Scientist: The target is a cupin domain protein of the (S)-ureidoglycine aminohydrolase type, from a flowering plant: MASSSSSNPEDMSTDPSNLTILVERDPPESRLAELGIKSWPKWGCPPGKFPLKFEAKQTSYLLKGKVKAYIKESSECVEFGARDLVTIPKGLSCTWDVSIAVDKHYKFDPS

The starting design is an 85-residue minibinder: ENYKEFYINLEGGAILIVSKKKLKELFNILKKLLREEGVYSDKKEDLIKLVEKRMKREKDKSPYWIIKNLLNSKNFEEIIKIANQ

Predicted starting complex, target first:
């Protein structure tokens, strides 16, 4: 799981539910099957720098890509790419610096 | 009136944030593309097709990808209205 810069408390959000992007690296096929990844809709983007806000929790599984995500209210930078399962909490603002085009499955949780 | 940032809805609940300055830059790119291709349509579908065609051959795809998402967004008309104030 990609870590935040936990040693720098200033600039960090005080709301723990919005602090980090969680990354599970290369989860086993049985875990992906349990989640039903293949039934999730697909999405992608080219390389570039994209400021984003997530109005709802999103879980994504990347088939292709390389991303450095810079979290707006933090000094934290989270990296993820191919074969990573990524969870982005509701309300997170970040800039995606995409160096390899993204191809992913995603699941949106509006609650 | 909130001329600092514009929000483009993406599939899956993510929002792409674009400054007014960047939005003007993107419109200039689209205008230049239309002139280069000799296209004088204001139909959204025609513009999307043109942008997708150009994006396929460009190394830097990101401006065209953003324009495509802008044209496809359900709040496109609202964005244009506010940007022209």
């Amino acid at each position: 799981m990609a870590s935040s810069s936990s040693s720098n408390p200033e600039d960090m959000s005080t709301d723990p539910s919005n602090l980090t992007i969680l990354v599970e690296r290369d989860p086993p096929e049985s875990r992906l099957a349990e989640l039903g990844i293949k039934s999730w809709p697909k999405w992608g983007c080219p390389p570039g720098k994209f400021p984003l806000k997530f109005e709802a929790k999103q879980t994504s599984y990347l088939l292709k890509g390389k991303v450095k995500a810079y979290i707006k209210e933090s000094s934290e930078c989270v990296e993820f790419g191919a074969r990573d399962l990524v969870t982005i909490p509701k309300g997170l603002s970040c800039t995606w610096d995409v160096s390899i085009a993204v191809d992913k499955h995603y699941k949106f949780d509006p609650s | 009136e909130n001329y600092k940032e514009f929000y483009i809805n993406l599939e899956g609940g993510a929002i792409l944030i674009v400054s007014k300055k960047k939005l003007k830059e993107l419109f200039n790119i689209l205008k230049k593309l239309l002139r280069e291709e000799g296209v004088y349509s204001d139909k959204k579908e025609d513009l999307i097709k043109l942008v997708e065609k150009r994006m396929k051959r460009e190394k830097d795809k990101s401006p065209y990808w953003i324009i495509k998402n802008l044209l496809n967004s359900k709040n496109f008309e609202e964005i244009i209205k506010i940007a022209n104030q």

Where do they meet?

Colleague: The binder's second strand and the loop before it run along target residues P51 to E55, pairing backbone to backbone. Its third helix lies against the target's W43, C45, P46 and F50. All structures and outcomes here are computed, not measured, and real binding may differ.

Scientist: Take L to F at position 16 of the binder. Is predicted binding stronger or weaker?

Colleague: Much weaker. L16, on the pairing strand, rests against the target's F50, P51 and L52, while F16 loses P51. The rigid ring probably fits this hydrophobic patch less well, so the starting sequence remains the working design.

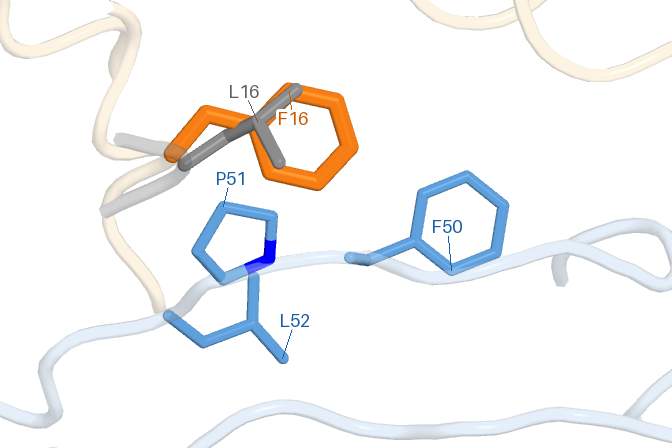
L to F at position 16 beside target F50, P51 and L52, with the old side chain gray, the new one orange and the target blue. Only one of the repeated predictions is pictured each time, with dashes for its possible hydrogen bonds; the description keeps to bonds found in a majority of the models.

Scientist: How would you characterise K to F at position 61?

Colleague: Very unfavourable: predicted binding suffers badly. Both side chains reach from the third helix to the target's P46, and the mutant even adds a hydrogen bond from binder E11 to target Y106. The contacts don't explain the loss.

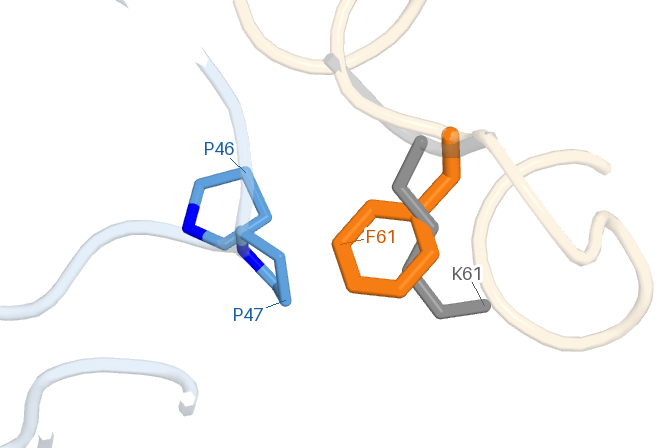
K to F at position 61, near target P46 and P47.

Scientist: If the binder carried S to L at position 62 and W to I at position 65, would binding get stronger?

Colleague: No, it is predicted to weaken sharply, and the binder has no reliable placement. S62 touches the target's F50, and W65 spans W43, C45, P46 and F50. Losing that broad indole ring is a plausible cause, but the two substitutions come together.

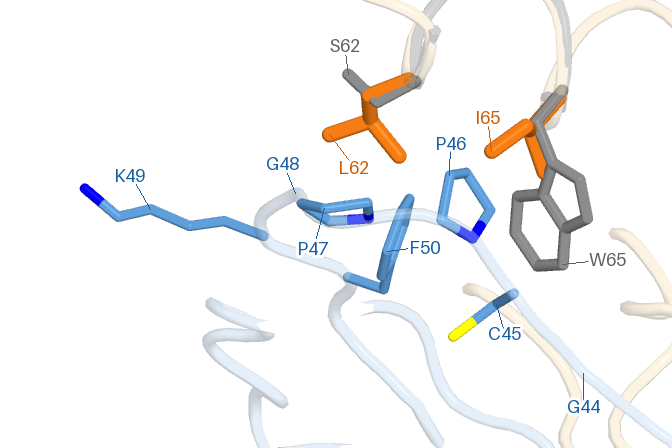
S to L at position 62 and W to I at position 65, overlaid on the earlier pose beside target G44 to F50.

Scientist: Does predicted binding rise after I to D at position 15?

Colleague: Yes, it rises, and this mutant becomes the working design. Both residues make a backbone hydrogen bond with the target's K53. I15 also lies against target E55, whereas D15 puts a negative charge near that acid. This would normally be a cost, so the contacts leave the gain unexplained.

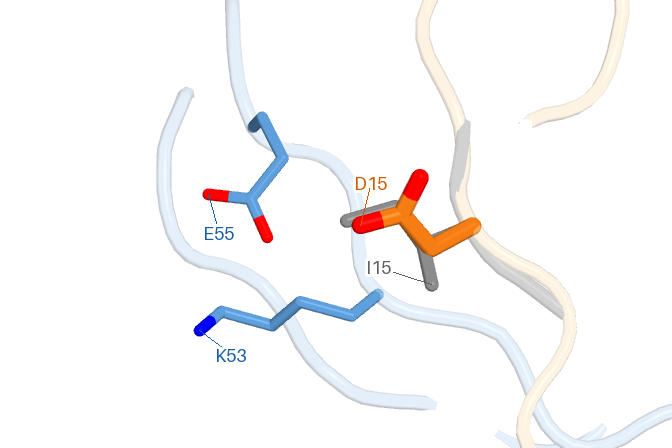
I to D at position 15, with target K53 and E55.

Scientist: With K to Q at position 61, is predicted binding stronger or weaker?

Colleague: Neither; about equal, so K61 stays. Glutamine keeps the contact with the target's P46. Given the phenylalanine result, this position seems to suit a flexible polar side chain, with or without a charge.

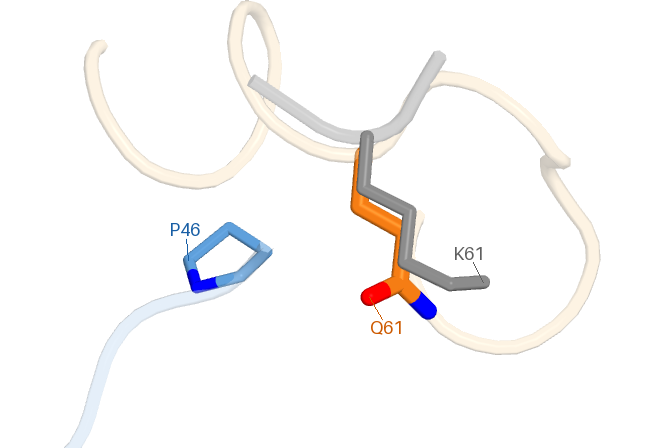
K to Q at position 61, next to target P46.

Scientist: What is the effect of D to K at position 15?

Colleague: Neutral: predicted binding is essentially unaltered. K15 keeps the backbone bond to target K53, leans on E55 and replaces the like-charge pairing with a salt bridge. Charge apparently counts for little here, perhaps because water screens it. D15 stays.

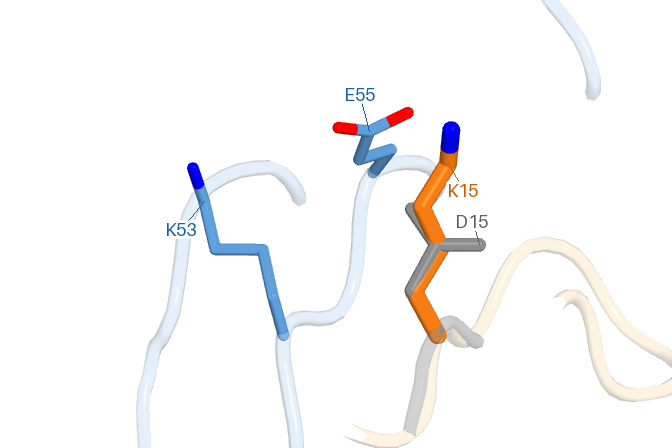
D to K at position 15, with target K53 and E55.

Scientist: Would S to F at position 62 strengthen binding?

Colleague: No, it is expected to stay about the same, and S62 is kept. The ring adds target G48 to the existing F50 contact, but binder L16 loses P51 and binder I66 loses F50, so gains and losses may cancel. Since this position accepts bulk, the earlier double mutant's collapse more likely comes from replacing W65.

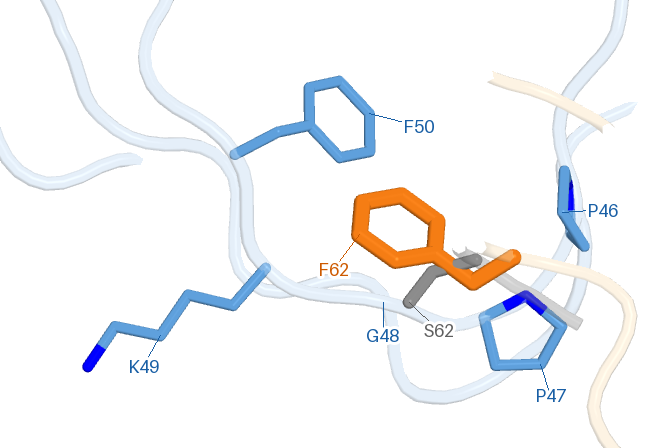
S to F at position 62, beside target P46 to F50.

Scientist: Does binding rise after D to T at position 15 together with F to Y at position 76?

Colleague: No, the prediction is that it falls, and neither is kept. T15 retains the backbone bond to target K53 and removes the like charge near E55. Position 76, in the fourth helix, has no lasting contact with the target as either residue. This mutant alone can't show which substitution is responsible.

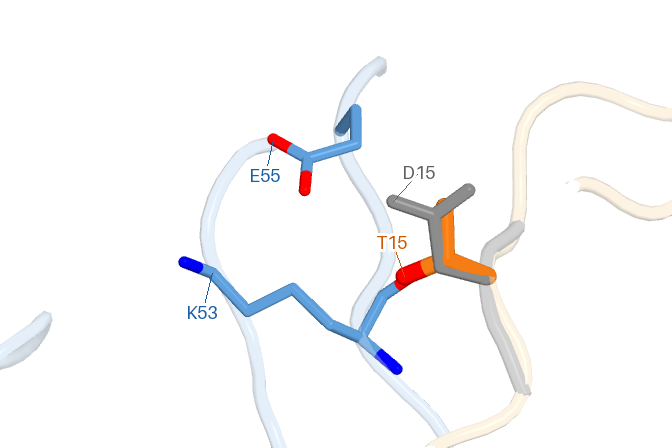
D to T at position 15, with target K53 and E55.

Scientist: And D to M at position 15: stronger or weaker?

Colleague: Neither; predicted binding is about equal. Methionine preserves the backbone bond and lays its side chain against the target's K53 and E55. That extra contact brings no clear benefit, so the working design keeps D15.

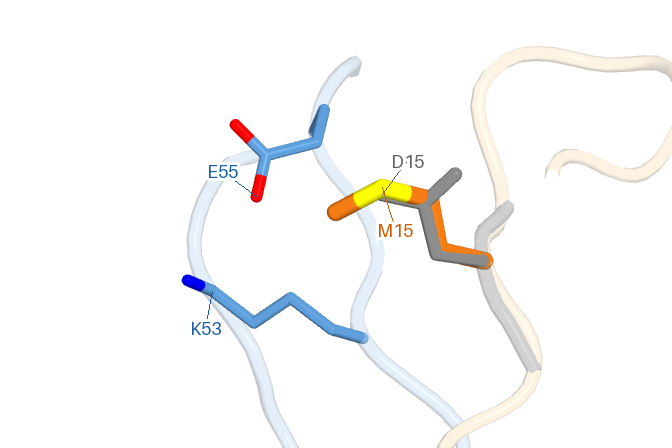
D to M at position 15, with target K53 and E55.

Scientist: How does Y to F at position 7 affect binding?

Colleague: It is neutral in the prediction, and Y7 stays. On the binder's first strand, tyrosine only grazes the target's K53, and phenylalanine makes no regular contact. The hydroxyl seems to contribute little.

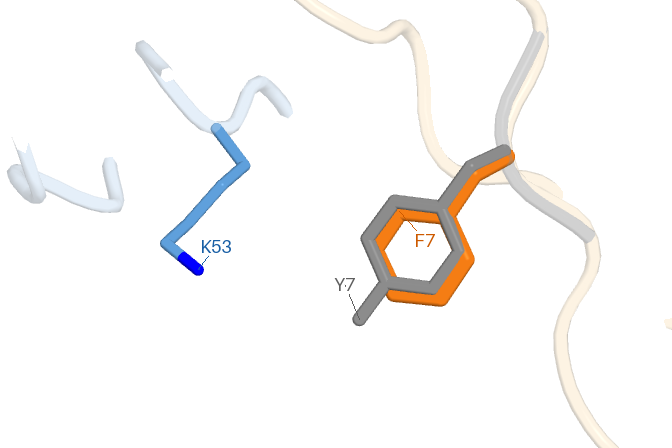
Y to F at position 7, near target K53.

Scientist: If the binder had G to M at position 12, would it bind more strongly?

Colleague: No, predicted binding stays about the same. In the working design, this loop glycine makes backbone hydrogen bonds to target Q58 and Y106. Methionine keeps the first, loses the second and nestles against W43 and Y106. It looks like an even trade, and G12 remains.

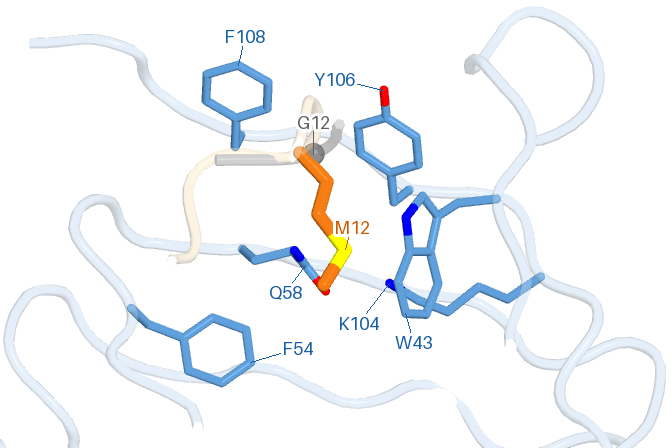
G to M at position 12, among target residues including W43, Q58 and Y106.

Scientist: Does predicted binding rise with L to V at position 16?

Colleague: No, it falls steeply. Of leucine's three target partners, valine keeps only L52, losing F50 and P51. It is one carbon shorter and probably can't reach across the patch, so being hydrophobic is not enough.

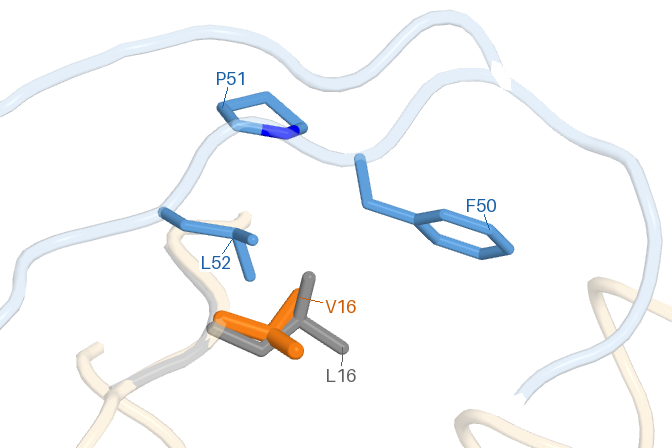
L to V at position 16, facing target F50, P51 and L52.

Scientist: Pair D to A at position 15 with L to R at position 16. Stronger or weaker?

Colleague: Far weaker in the prediction, with no dependable bound arrangement to compare with the old contacts at target F50 to K53. Arginine brings a charge to the hydrophobic patch that leucine covers. That makes it the likelier cause, though alanine's part isn't separated out.

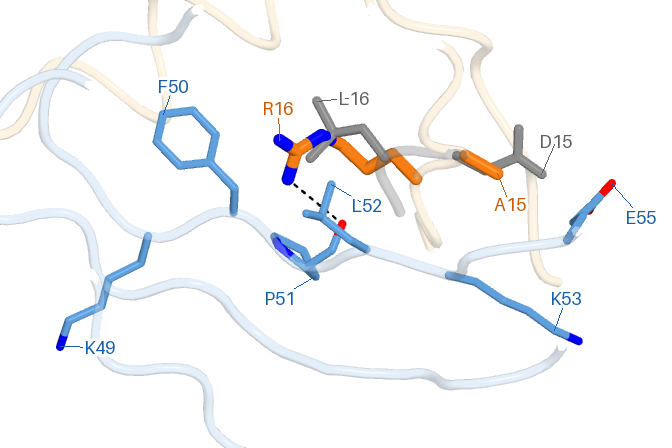
D to A at position 15 and L to R at position 16, with target K49 to K53 and E55.

Scientist: What is the effect of D to T at position 15 on its own?

Colleague: Unfavourable: predicted binding suffers, so this substitution could account for the drop seen with Y76. The backbone bond to target K53 survives, and the contacts offer no explanation. Threonine and isoleucine both branch at the beta carbon, and both fare worse than aspartate, while lysine and methionine match it. Branching may be unwelcome here, although it usually suits strands.

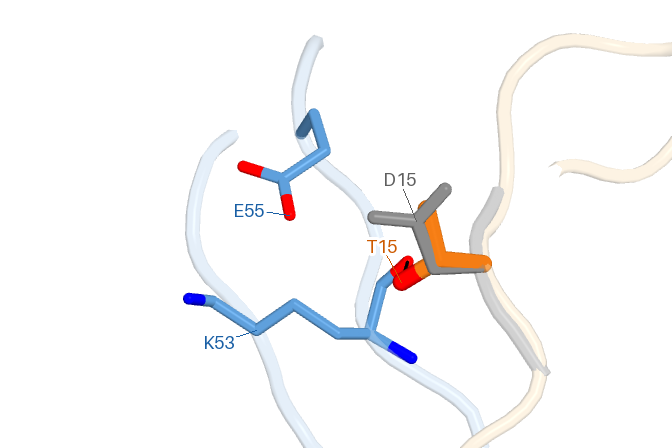
D to T at position 15, with target K53 and E55.

Scientist: Would D to T at position 15 plus S to T at position 19 strengthen binding?

Colleague: No, it is expected to weaken instead. T15 again keeps its bond to target K53, and position 19, further along the strand, has no persistent target contact before or after. Binder E11 gains a hydrogen bond to target Y106, while binder G13 loses its backbone pairing with E55. T19 doesn't rescue T15, and the working design is unchanged.

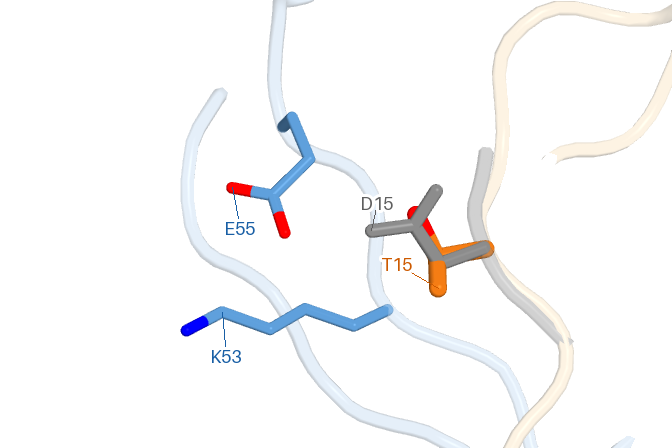
D to T at position 15 in the double mutant, with target K53 and E55.

Scientist: Does binding rise after L to T at position 16?

Colleague: No, predicted binding falls a long way, and the model can't place the binder with confidence. Threonine is short like valine and polar too, so it is presumably a poor substitute for leucine against the target's F50, P51 and L52.

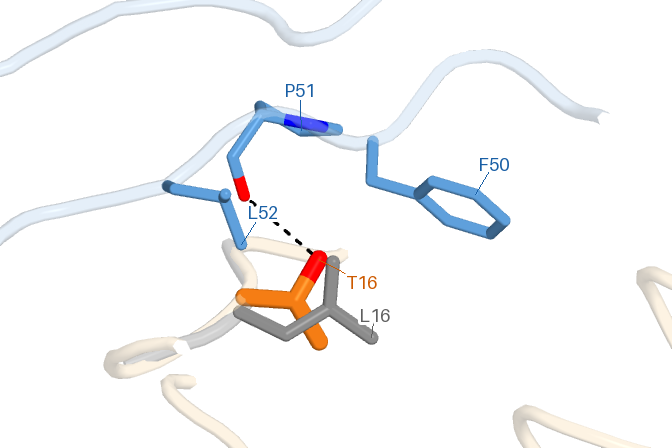
L to T at position 16, with target F50, P51 and L52.

Scientist: Consider A to Q at position 14 with I to L at position 17. Stronger or weaker?

Colleague: Neither; they are predicted to be about equal to the working design, which stays. Q14 touches the target's F54, as alanine does. L17 keeps isoleucine's backbone bond to P51 and its contacts with P51 and L52, adding K53. With the strand pairing intact, the pair seems to be tolerated.

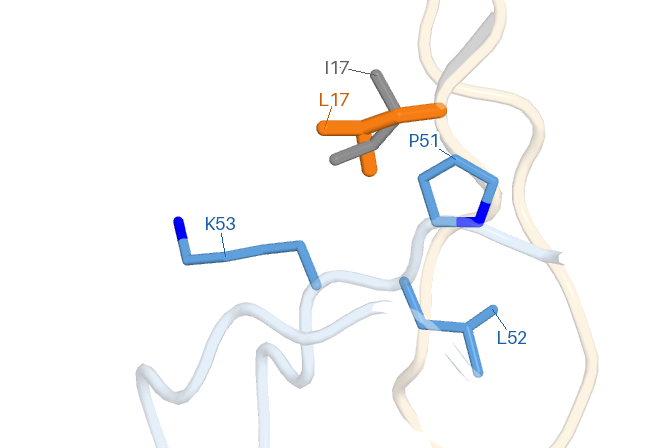
I to L at position 17, alongside target P51, L52 and K53.

Scientist: How would you characterise A to T at position 14 with N to K at position 72?

Colleague: Favourable: predicted binding improves, and both enter the working design. Alanine touches only the target's F54, while threonine, with a methyl and a hydroxyl, adds contact with L52 and a hydrogen bond to Q58. Position 72, in the third helix, has no sustained target contact either way. T14 offers the visible explanation, but K72 could act indirectly, so neither gets sole credit.

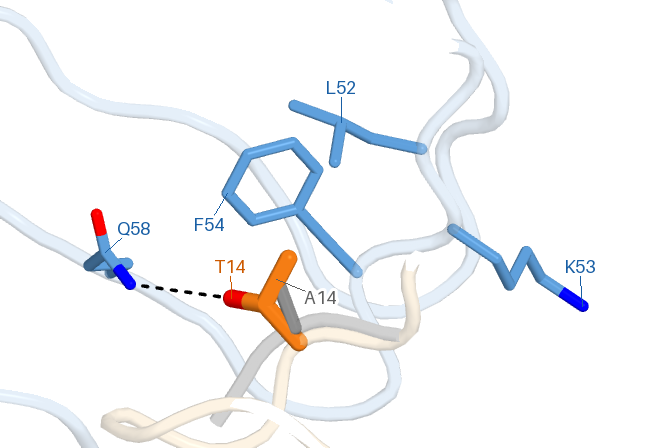
A to T at position 14, with target L52, K53, F54 and Q58.

Scientist: Would T to M at position 14 make binding stronger?

Colleague: No, it is predicted to stay about the same, so T14 is kept. Methionine holds on to target F54 and reaches W43, giving up L52 and the bond to Q58. That bond therefore seems dispensable, perhaps because new hydrophobic contact makes up for it.

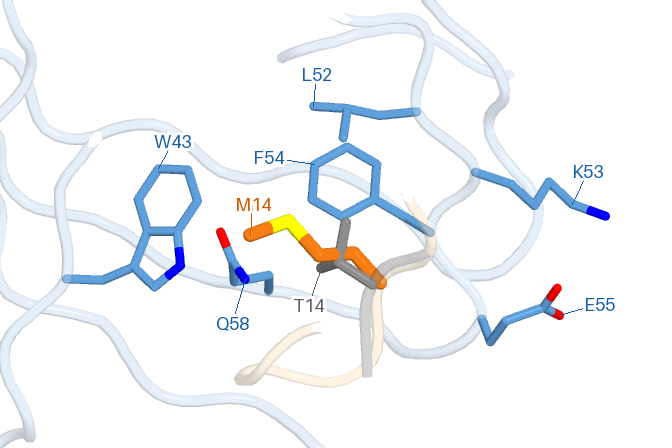
T to M at position 14, among target residues including W43, L52, F54 and Q58.

Scientist: Which design comes out best overall?

Colleague: The one with I to D at position 15, A to T at position 14 and N to K at position 72. It has a confidently modelled interface and is predicted to bind better than the start.

Its sequence is: ENYKEFYINLEGGTDLIVSKKKLKELFNILKKLLREEGVYSDKKEDLIKLVEKRMKREKDKSPYWIIKNLLKSKNFEEIIKIANQ

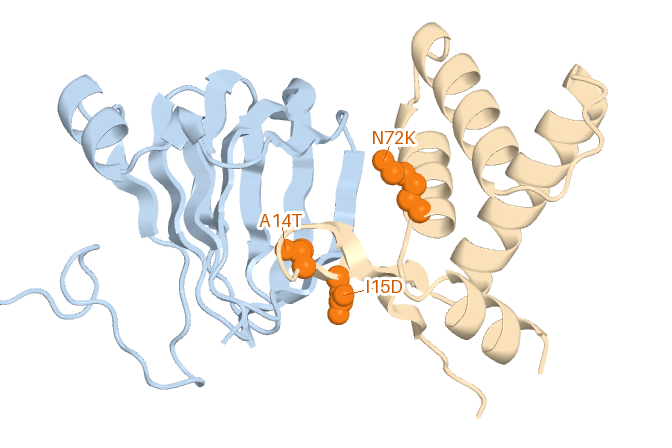
The whole final complex, with the target pale blue, the binder pale orange and the side chains that differ from the start as orange spheres.

Scientist: So what does this target want from a binder?

Colleague: The predictions favour a strand and loop that pair through the backbone, with binder G13, D15 and I17 meeting target E55, K53 and P51. Position 16 needs leucine's size and shape against F50, P51 and L52; the aromatic, shorter and polar replacements tried all fare badly. They also favour keeping W65 across target W43, C45, P46 and F50, though it is only changed alongside another substitution.

Position 61 appears to want a flexible polar residue such as K or Q, and not F. At position 15, D, K and M do about equally well, while the beta-branched I and T are best avoided. Position 14 takes T or M against the target's F54, in a design that also carries K72. Positions 7, 12 and 62 tolerate the substitutions tried, but an added contact or salt bridge is not in itself enough to improve predicted binding.